The target was a DUF4625 domain-containing protein from Arcticibacter tournemirensis, possibly just one domain of it. Its site was a patch of β-strands and adjoining loops, including the end of the chain, which a 94-residue minibinder met mainly with its own strands.

Target sequence: MKTSKFLFTAILCVFLSACSKDEAILENEEELSSAQNESVAPGSQQARISDIVVPDASVRVNPVKIKATVTGSSSCWTNLRLSLTKSSKYNYVLKAYGTVGTGSCENTPVTAAREASFTPDAQGTYTITIYKTPNETVQRKVQVIYTR

Starting binder: NEEEEEEEEEELAAEIKKLLEEEGFDAVQAGNMAYIYPIGVPEDEARNAILFNAEGDEIVVFIFENYEVVSKKRYPKSEVKKVVKEYAELMKSQ

Folding the sequences together gives this model.
């Protein structure tokens, strides 16, 4: 019973750290290097966010890691990514983006698991506003402890 | 109305801080939160903690072990004295 926390954590770490998602990211980078540079591509558009995981509480010195699934609506989406920006001392905004190519696109969504993080510089209640779509938001709160 | 809720939550956190201090801890309050670490362990060295978060009419208690949340439980605020006492004893036993 007590060792189930270690086994549970180890099993979760193995599943979460299987790196199969990282290898998929590498394949996306191959497609980017053969077609367009991600940072200069003129097709960047906001993508959908789902499967949001935000910790309920954290310590000041640890990065707060936010995991989510990013979805582009067609086969033309590449470079799916999260953008986490600080809007004020205790407020962050999370959006997703992708590069949308031109040409014929299948109506087949593309998805990627992504992670963003920030390191709190003070204790307090942090609010993360997550844009699931350009017009739909949810909020998550993270309680951060330890201060001088 | 929202300001009233924040004030009530901060008052509950202040009550929790006071009760924790009566149990011998150097408790910290930040807004609607009150938390403790093992007695005699400096904040910069503490890896374990217990956080009491006032959320409306509830107290949400987080246990940190080695910087990670390992427990999250909710209690009605009417049980505040019992909750603080039980978790203070838990922290003292570590």
């Amino acid at each position: 019973m007590k060792t189930s926390k270690f086994l549970f954590t180890a099993i979760l770490c193995v599943f979460l750290s299987a790196c199969s998602k990282d290898e998929a990211i590498l394949e996306n980078e191959e497609e980017l290097s053969s077609a367009q540079n991600e940072s200069v591509a003129p097709g960047s558009q906001q993508a959908r966010i789902s499967d949001i995981v935000v910790p309920d509480a954290s310590v000041r010195v640890n990065p707060v890691k936010i995991k989510a699934t990013v979805t582009g609506s067609s086969s033309c989406w590449t470079n799916l990514r999260l953008s986490l920006t600080k809007s004020s001392k205790y407020n962050y905004v999370l959006k997703a983006y992708g590069t949308v190519g031109t040409g014929s696109c299948e109506n087949t969504p593309v998805t990627a698991a992504r992670e963003a993080s920030f390191t709190p510089d003070a204790q307090g209640t942090y609010t993360i506003t997550i844009y699931k779509t350009p017009n739909e938001t949810v909020q998550r709160k993270v309680q951060v402890i330890y201060t001088r | 109305n929202e300001e009233e809720e924040e004030e009530e939550e901060e008052e509950l956190a202040a009550e929790i801080k006071k009760l924790l201090e009566e149990e011998g801890f150097d408790a910290v309050q930040a807004g609607n939160m009150a938390y403790i670490y093992p007695i005699g362990v400096p904040e910069d060295e503490a890896r374990n903690a217990i956080l009491f978060n006032a959320e409306g009419d509830e107290i949400v208690v987080f246990i940190f072990e080695n910087y990670e949340v390992v427990s999250k439980k909710r209690y009605p605020k009417s049980e505040v004295k019992k909750v603080v006492k039980e978790y203070a004893e838990l922290m003292k036993s570590q």

At the start, the binder's Phe64 lay against target Ala57, Ser58, Val59 and Ile145, while its Tyr35 touched Ile145 and hydrogen-bonded to Gln123 and the Tyr146 backbone. Each round made swaps in the template, the best design up to that point. All structures and binding effects here came from computation, not experiment.

## Round 1

Met33→Phe + Tyr35→Ala + Glu43→Lys was predicted to impair binding. In the template, Met33 rested against target Gly124 and Gln143, next to Tyr35 on the second strand, and loop residue Glu43 met Thr147 and Arg148. The variant could not be placed reliably. Losing the tyrosine's ring and hydroxyl, or bringing a positive charge near Arg148, could have hurt, but the swaps were not separated.

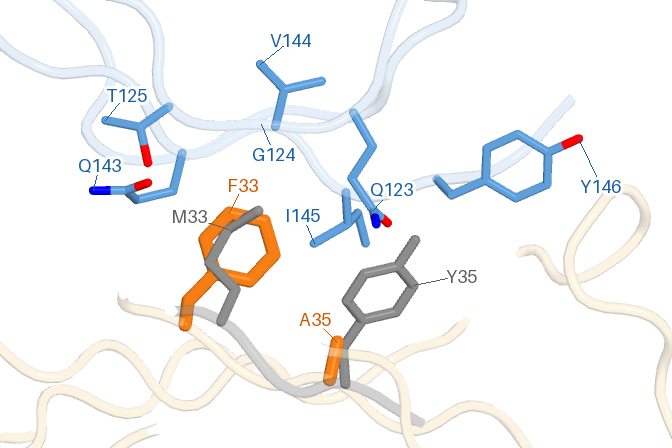
Met33→Phe and Tyr35→Ala near target Gly124, Gln143, Ile145 and Tyr146, with old side chains gray, new ones orange and target residues blue. In every panel, a dashed line is a polar contact in that particular model; some don't hold up in repeat predictions, and the text doesn't count them.

## Round 2

With Asn32→Ser + Glu45→Asp + Lys92→Arg, predicted binding was stronger, and this became the template. Asn32, in a loop, had only grazed target Thr125 and Gln143. None of the new side chains made lasting contact with the target, so the contacts did not explain the gain.

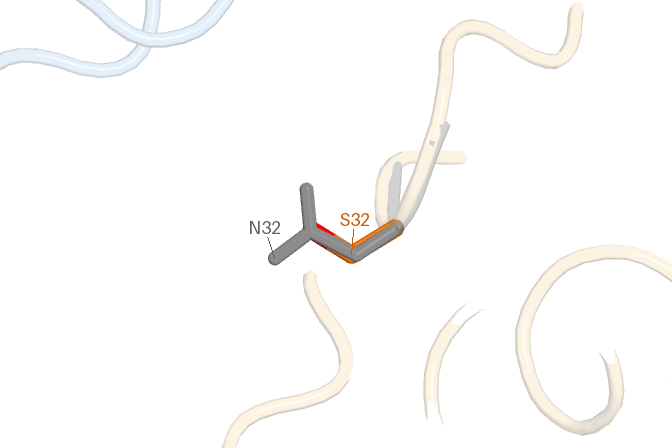
Asn32→Ser, with the old binder overlaid on the new pose and no target residue close enough to draw.

## Round 3

Glu3→Asp + Asp44→Asn + Leu51→Tyr was predicted to be severely damaging. Glu3 and Asp44 had merely brushed the target, whereas Leu51, on the third strand, sat against target Ile145. No dependable binding arrangement emerged. A larger ring with a polar tip may have fitted poorly in this nonpolar contact, although tyrosine was not tested alone.

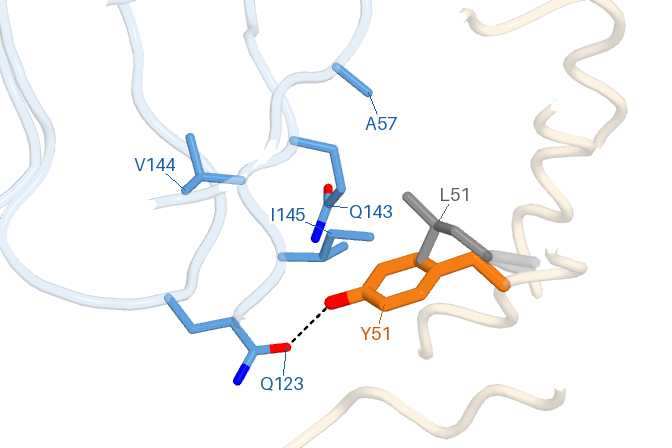
Leu51→Tyr among target Ala57, Gln143, Val144 and Ile145.

## Round 4

Val28→Met + Met33→Tyr + Asp44→Thr was expected to give a much weaker binder. Val28, on the first strand, had been at the fringe of target Gln123, and Met33 against Gly124 and Gln143. The new complex was too uncertain to read. As in round 1, a rigid ring had replaced flexible methionine and may have fitted less easily, but other swaps accompanied it both times.

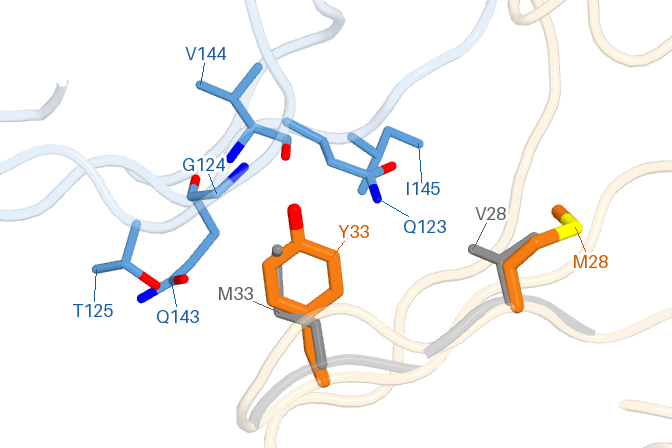
Met33→Tyr and Val28→Met overlaid on the earlier pose, near target Gln123, Gly124 and Gln143.

## Round 5

Glu3→Ser + Glu6→Asp + Phe64→Trp made the design far less likely to bind, by the model. The glutamates, in the first helix, had little or no contact with the target. Phe64, on the fourth strand, had bridged target Ala57, Ser58, Val59 and Ile145. With no trustworthy placement for the variant, crowding by the larger tryptophan was a plausible but unproven cause.

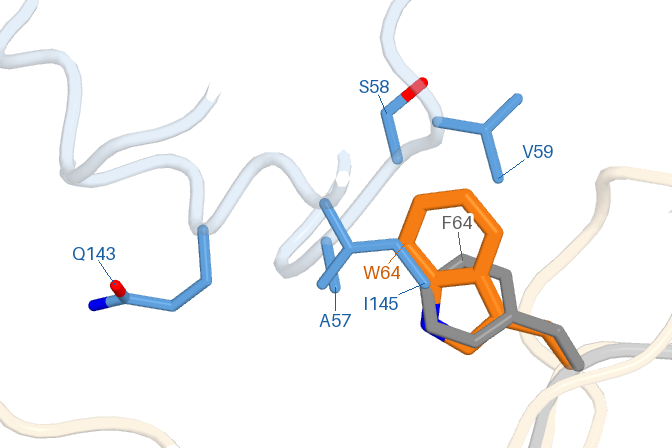
Phe64→Trp overlaid on the earlier pose, beside target Ala57, Ser58, Val59 and Ile145.

## Round 6

Glu43→Ile + Ala49→Val + Tyr67→Met was predicted to be tolerated, with no real gain, so the template stayed. The binder moved, and Ile43 only skimmed target Tyr146, where Glu43 had rested in this template. Val49 reached Ile145 more fully than alanine had. Met67 kept the tyrosine's contact with Val59 but lacked its backbone hydrogen bond to Asn62. Gains and losses may have cancelled.

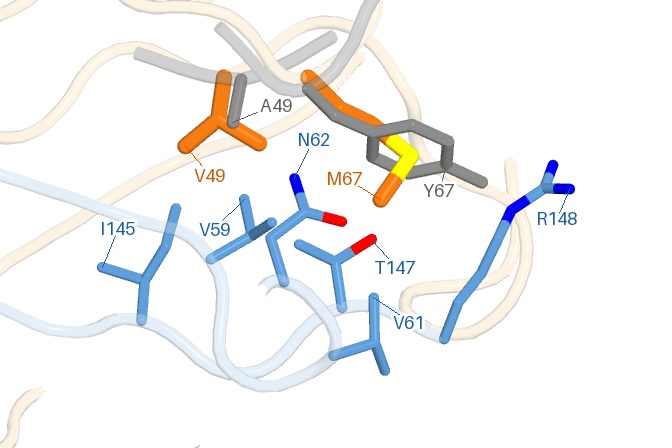
Tyr67→Met and Ala49→Val near target Val59, Asn62 and Ile145.

## Round 7

Tyr35→Arg alone was predicted to impair binding greatly. Tyrosine had offered a flat surface to target Ile145 along with hydrogen bonds to Gln123 and the Tyr146 backbone; with arginine, the model found no convincing complex. Arginine can also donate hydrogen bonds, but its flexible, charged side chain was probably a poor substitute for a ring beside isoleucine.

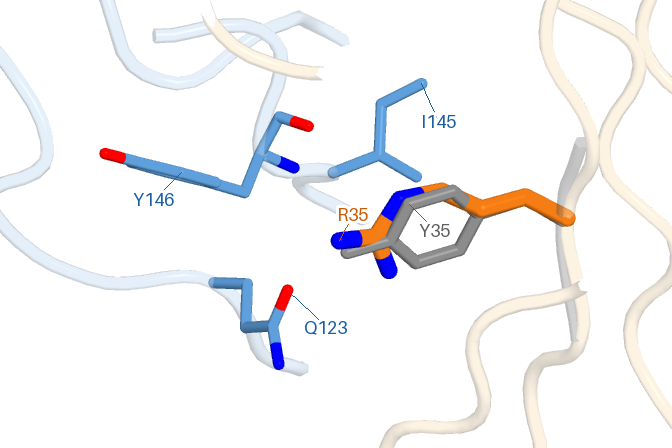
Tyr35→Arg overlaid on the earlier pose, with target Gln123, Ile145 and Tyr146.

## Round 8

Glu8→Leu left predicted binding about the same and was not kept. Neither side chain at this helix position engaged the target. Elsewhere, target Gln123 lost its contact with binder Ala30 and its hydrogen bond with Tyr35, suggesting that these were dispensable.

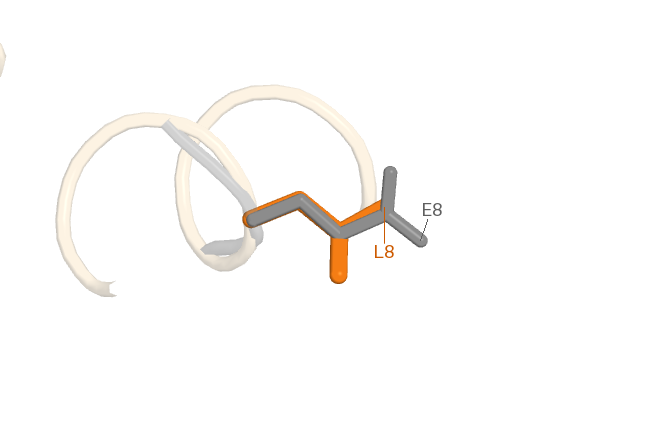
Glu8→Leu, with the old binder overlaid on the new pose and no target residue within drawing range.

## Round 9

Glu21→Lys was predicted to be neutral, and the template was unchanged. This charge reversal in the first helix involved no persistent target contact. Binder Tyr35 lost its hydrogen bond to the Tyr146 backbone and Tyr67 left Val59, so individual contacts could evidently vanish at little predicted cost.

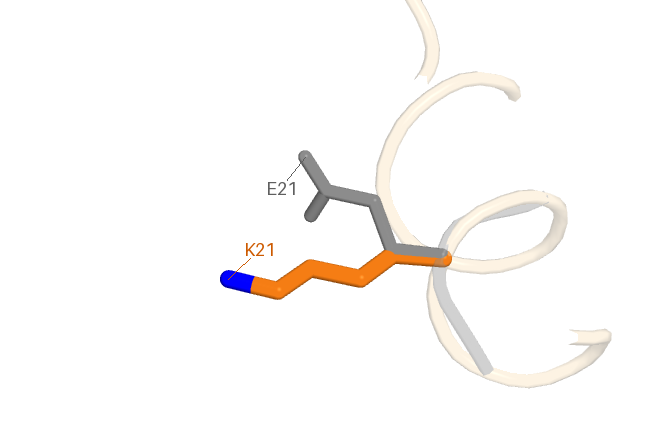
Glu21→Lys, with the old binder overlaid on the new pose and no target residue nearby.

## Round 10

For Glu3→Leu + Tyr35→Asn + Ala46→Ile, predicted binding was weaker. Asn35 still touched target Ile145 but made neither of the tyrosine's hydrogen bonds. Leu3 stayed clear of the target, and Ile46 settled against Thr147. As the binder repositioned, its Tyr67 reached Val61 and Glu43 left Tyr146. Losing the ring's size and reach was the likeliest cause, consistent with the alanine and arginine variants.

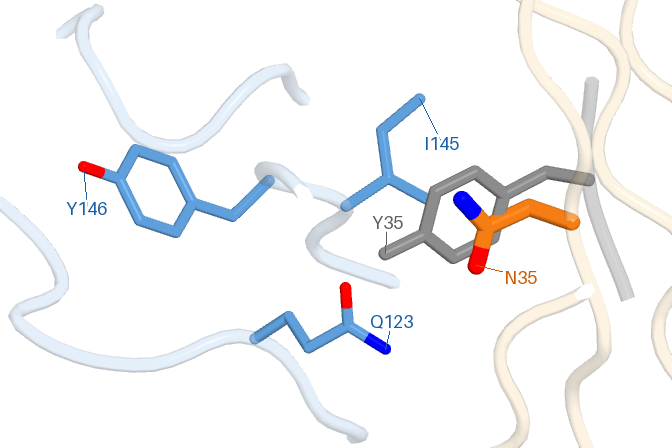
Tyr35→Asn beside target Gln123, Ile145 and Tyr146.

## Round 11

Asn1→Trp + Asp44→Ala + Ala46→Leu was expected to yield a weaker binder. Trp1 did not engage the target. In the loop, Ala44 gained a backbone hydrogen bond to target Thr147, and Leu46 covered Ile145 and Thr147, where alanine had only brushed Thr147. Binder Glu43 lost its contact with Tyr146, but the mostly richer interface did not readily explain the decline.

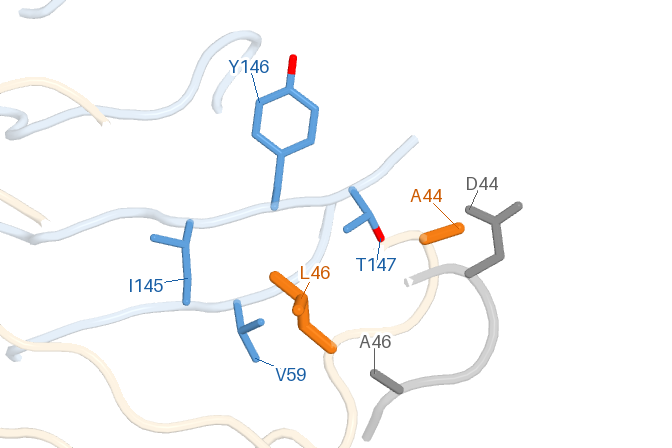
Ala46→Leu and Asp44→Ala near target Ile145, Tyr146 and Thr147, with the old binder overlaid on the new pose.

## Round 12

Glu6→Arg + Asp44→Ala + Phe64→Ile was predicted to be damaging. Arg6 was away from the interface and Ala44 at its edge. Ile64 only grazed target Ala57 and Ile145, giving up Ser58 and Val59. The binder slid, its Phe62 leaving Ala57 and meeting Gln143, as did Leu51. Together with round 5, this hinted that phenylalanine had a fitting size and shape, though neither round isolated position 64.

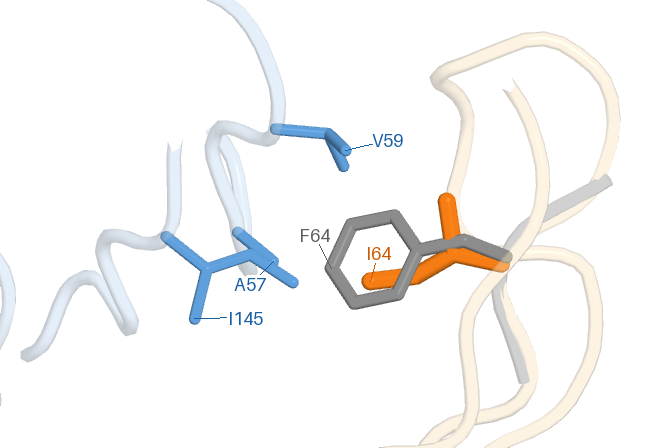
Phe64→Ile near target Ala57, Val59 and Ile145, with the old binder overlaid on the new pose.

## Round 13

Asp44→Gly was predicted to improve binding and was carried into the template. Aspartate had made only glancing contact with target Arg148. Glycine hydrogen-bonded through its backbone to Thr147 and to the backbone of Arg148. In the adjusted complex, binder Tyr35 leaned against Gln123 and Glu43 left Tyr146.

Glycine allows backbone angles that other residues disfavor, which probably let the loop fit against the target's tail. Alanine had reproduced only part of this bonding, and only in round 11.

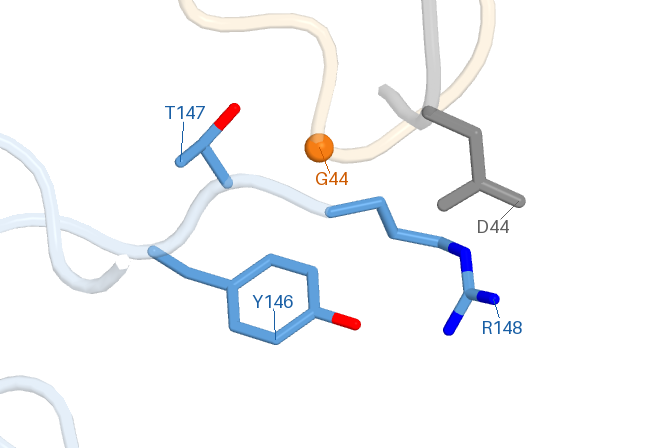
Asp44→Gly beside target Tyr146, Thr147 and Arg148, with the old binder overlaid on the new pose.

## Round 14

Lys18→Arg made no appreciable difference to predicted binding and was left behind. The swap preserved a positive charge in the first helix, off the interface. With a change in the binder's seating, Tyr67 formed a backbone hydrogen bond to target Asn62, while Ala30 and Tyr35 no longer lay against Gln123.

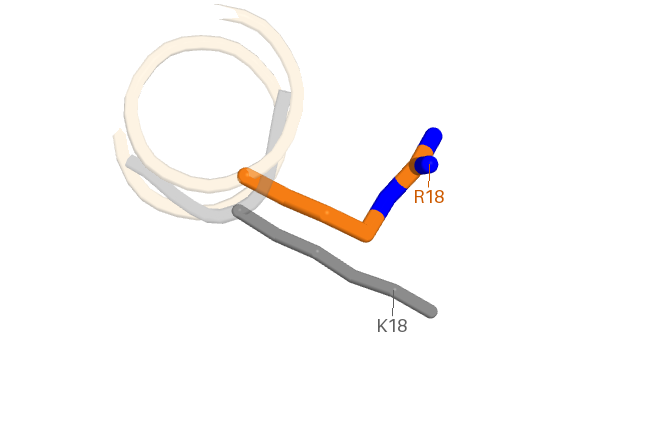
Lys18→Arg, with no target residue close enough to appear.

## Round 15

With Ala30→Thr, the design was less likely to bind, by the model. Threonine kept this first-strand position against target Gln123, but the binder shifted. Tyr35 no longer rested on Gln123, and Gly44 lost its hydrogen bond to Thr147. In this template, the branched side chain may have nudged the loop out of alignment.

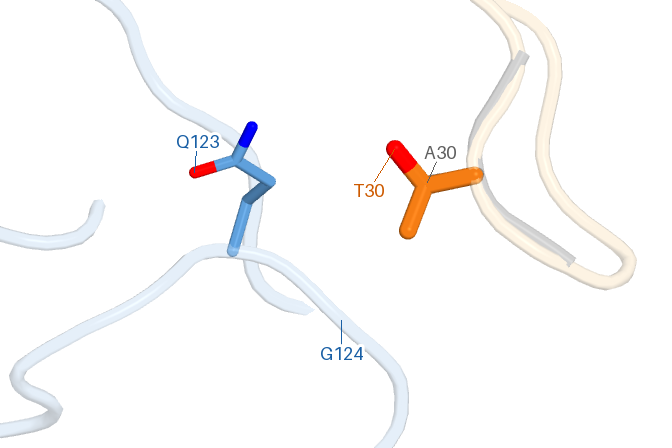
Ala30→Thr near target Gln123 and Gly124, with the old binder overlaid on the new pose.

## Round 16

Asn53→His made predicted binding much weaker. On the third strand, histidine kept asparagine's contact with target Gln143 and added a hydrogen bond to it. The binder reoriented, its Asp26 forming a salt bridge with Arg148 and Met33 reaching Ile145. However, Gly44 lost its bonds to Thr147 and Arg148, and Tyr35 its bond to the Tyr146 backbone. Accommodating the ring apparently cost more along the target's tail than it gained.

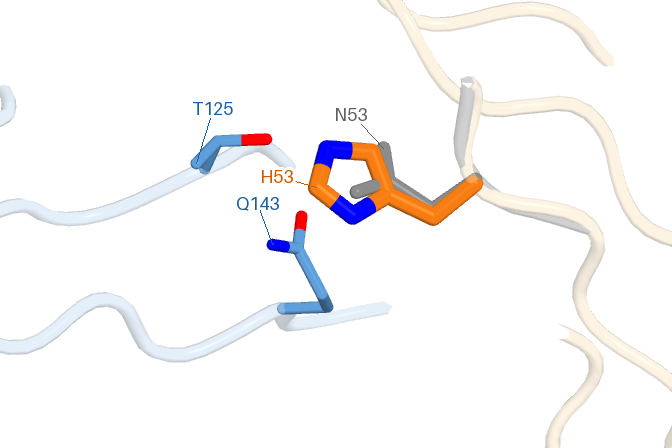
Asn53→His beside target Thr125 and Gln143, with the old binder overlaid on the new pose.

## Round 17

Glu8→Leu + Ala30→Thr + Phe52→Leu was predicted to be advantageous and became the template. Thr30 lay against target Gln123, while Leu8 and the third-strand Leu52 made no sustained target contact. The binder resettled: Met33 reached Val144, Tyr35 exchanged its Gln123 interactions for packing against Tyr146, and Tyr67 hydrogen-bonded through its backbone to Asn62.

Alone, Thr30 had been unfavorable and Leu8 neutral in an earlier template. Leu52 may have altered the binder's internal packing to suit threonine, but it was never tested separately.

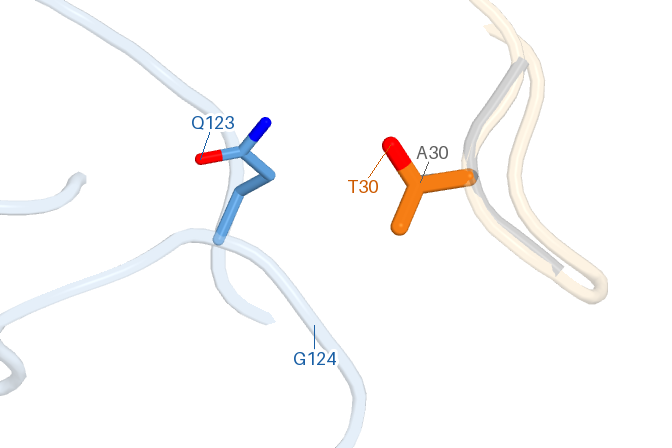
Ala30→Thr next to target Gln123 and Gly124, with the old binder overlaid on the new pose.

## What the target wanted

The round 17 design was the best overall, expected to be a far stronger binder than the start, with a confidently modelled interface. It carried Glu8→Leu + Ala30→Thr + Asn32→Ser + Asp44→Gly + Glu45→Asp + Phe52→Leu + Lys92→Arg.

Final binder: NEEEEEELEEELAAEIKKLLEEEGFDAVQTGSMAYIYPIGVPEGDARNAILLNAEGDEIVVFIFENYEVVSKKRYPKSEVKKVVKEYAELMRSQ

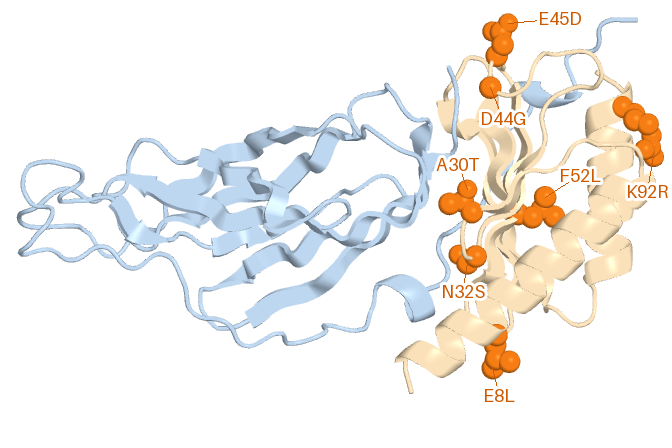
The whole final complex, with the target pale blue, the binder pale orange and side chains that differ from the start as orange spheres.

The predictions favored a nonpolar center around target Ile145, built from binder Tyr35, Leu51 and Phe64, with flexible Met33 beside Gly124, Gln143 and Val144. At one edge, they favored glycine at binder position 44, whose backbone bonded to Thr147 and Arg148, while the binder's Tyr35 and Tyr37 bonded to the Tyr146 backbone. Across the site, binder Phe62, Val69 and Tyr67 covered Ala57 and Val59, and Lys72 paired with target Asp56. Of these last four, only Tyr67 was varied, and methionine was tolerated there in combination.

The clearest things to avoid in the binder, by the model, were arginine at 35, histidine in place of the smaller Asn53, and Thr30 without its companion swaps. Evidence from combined swaps also argued, less firmly, against small residues at 35, rings at 33, tyrosine at 51, larger branched residues at 46, and tryptophan or isoleucine at 64. Overall, the predictions favored preserving the nonpolar fit while letting the loop backbone reach the target's tail.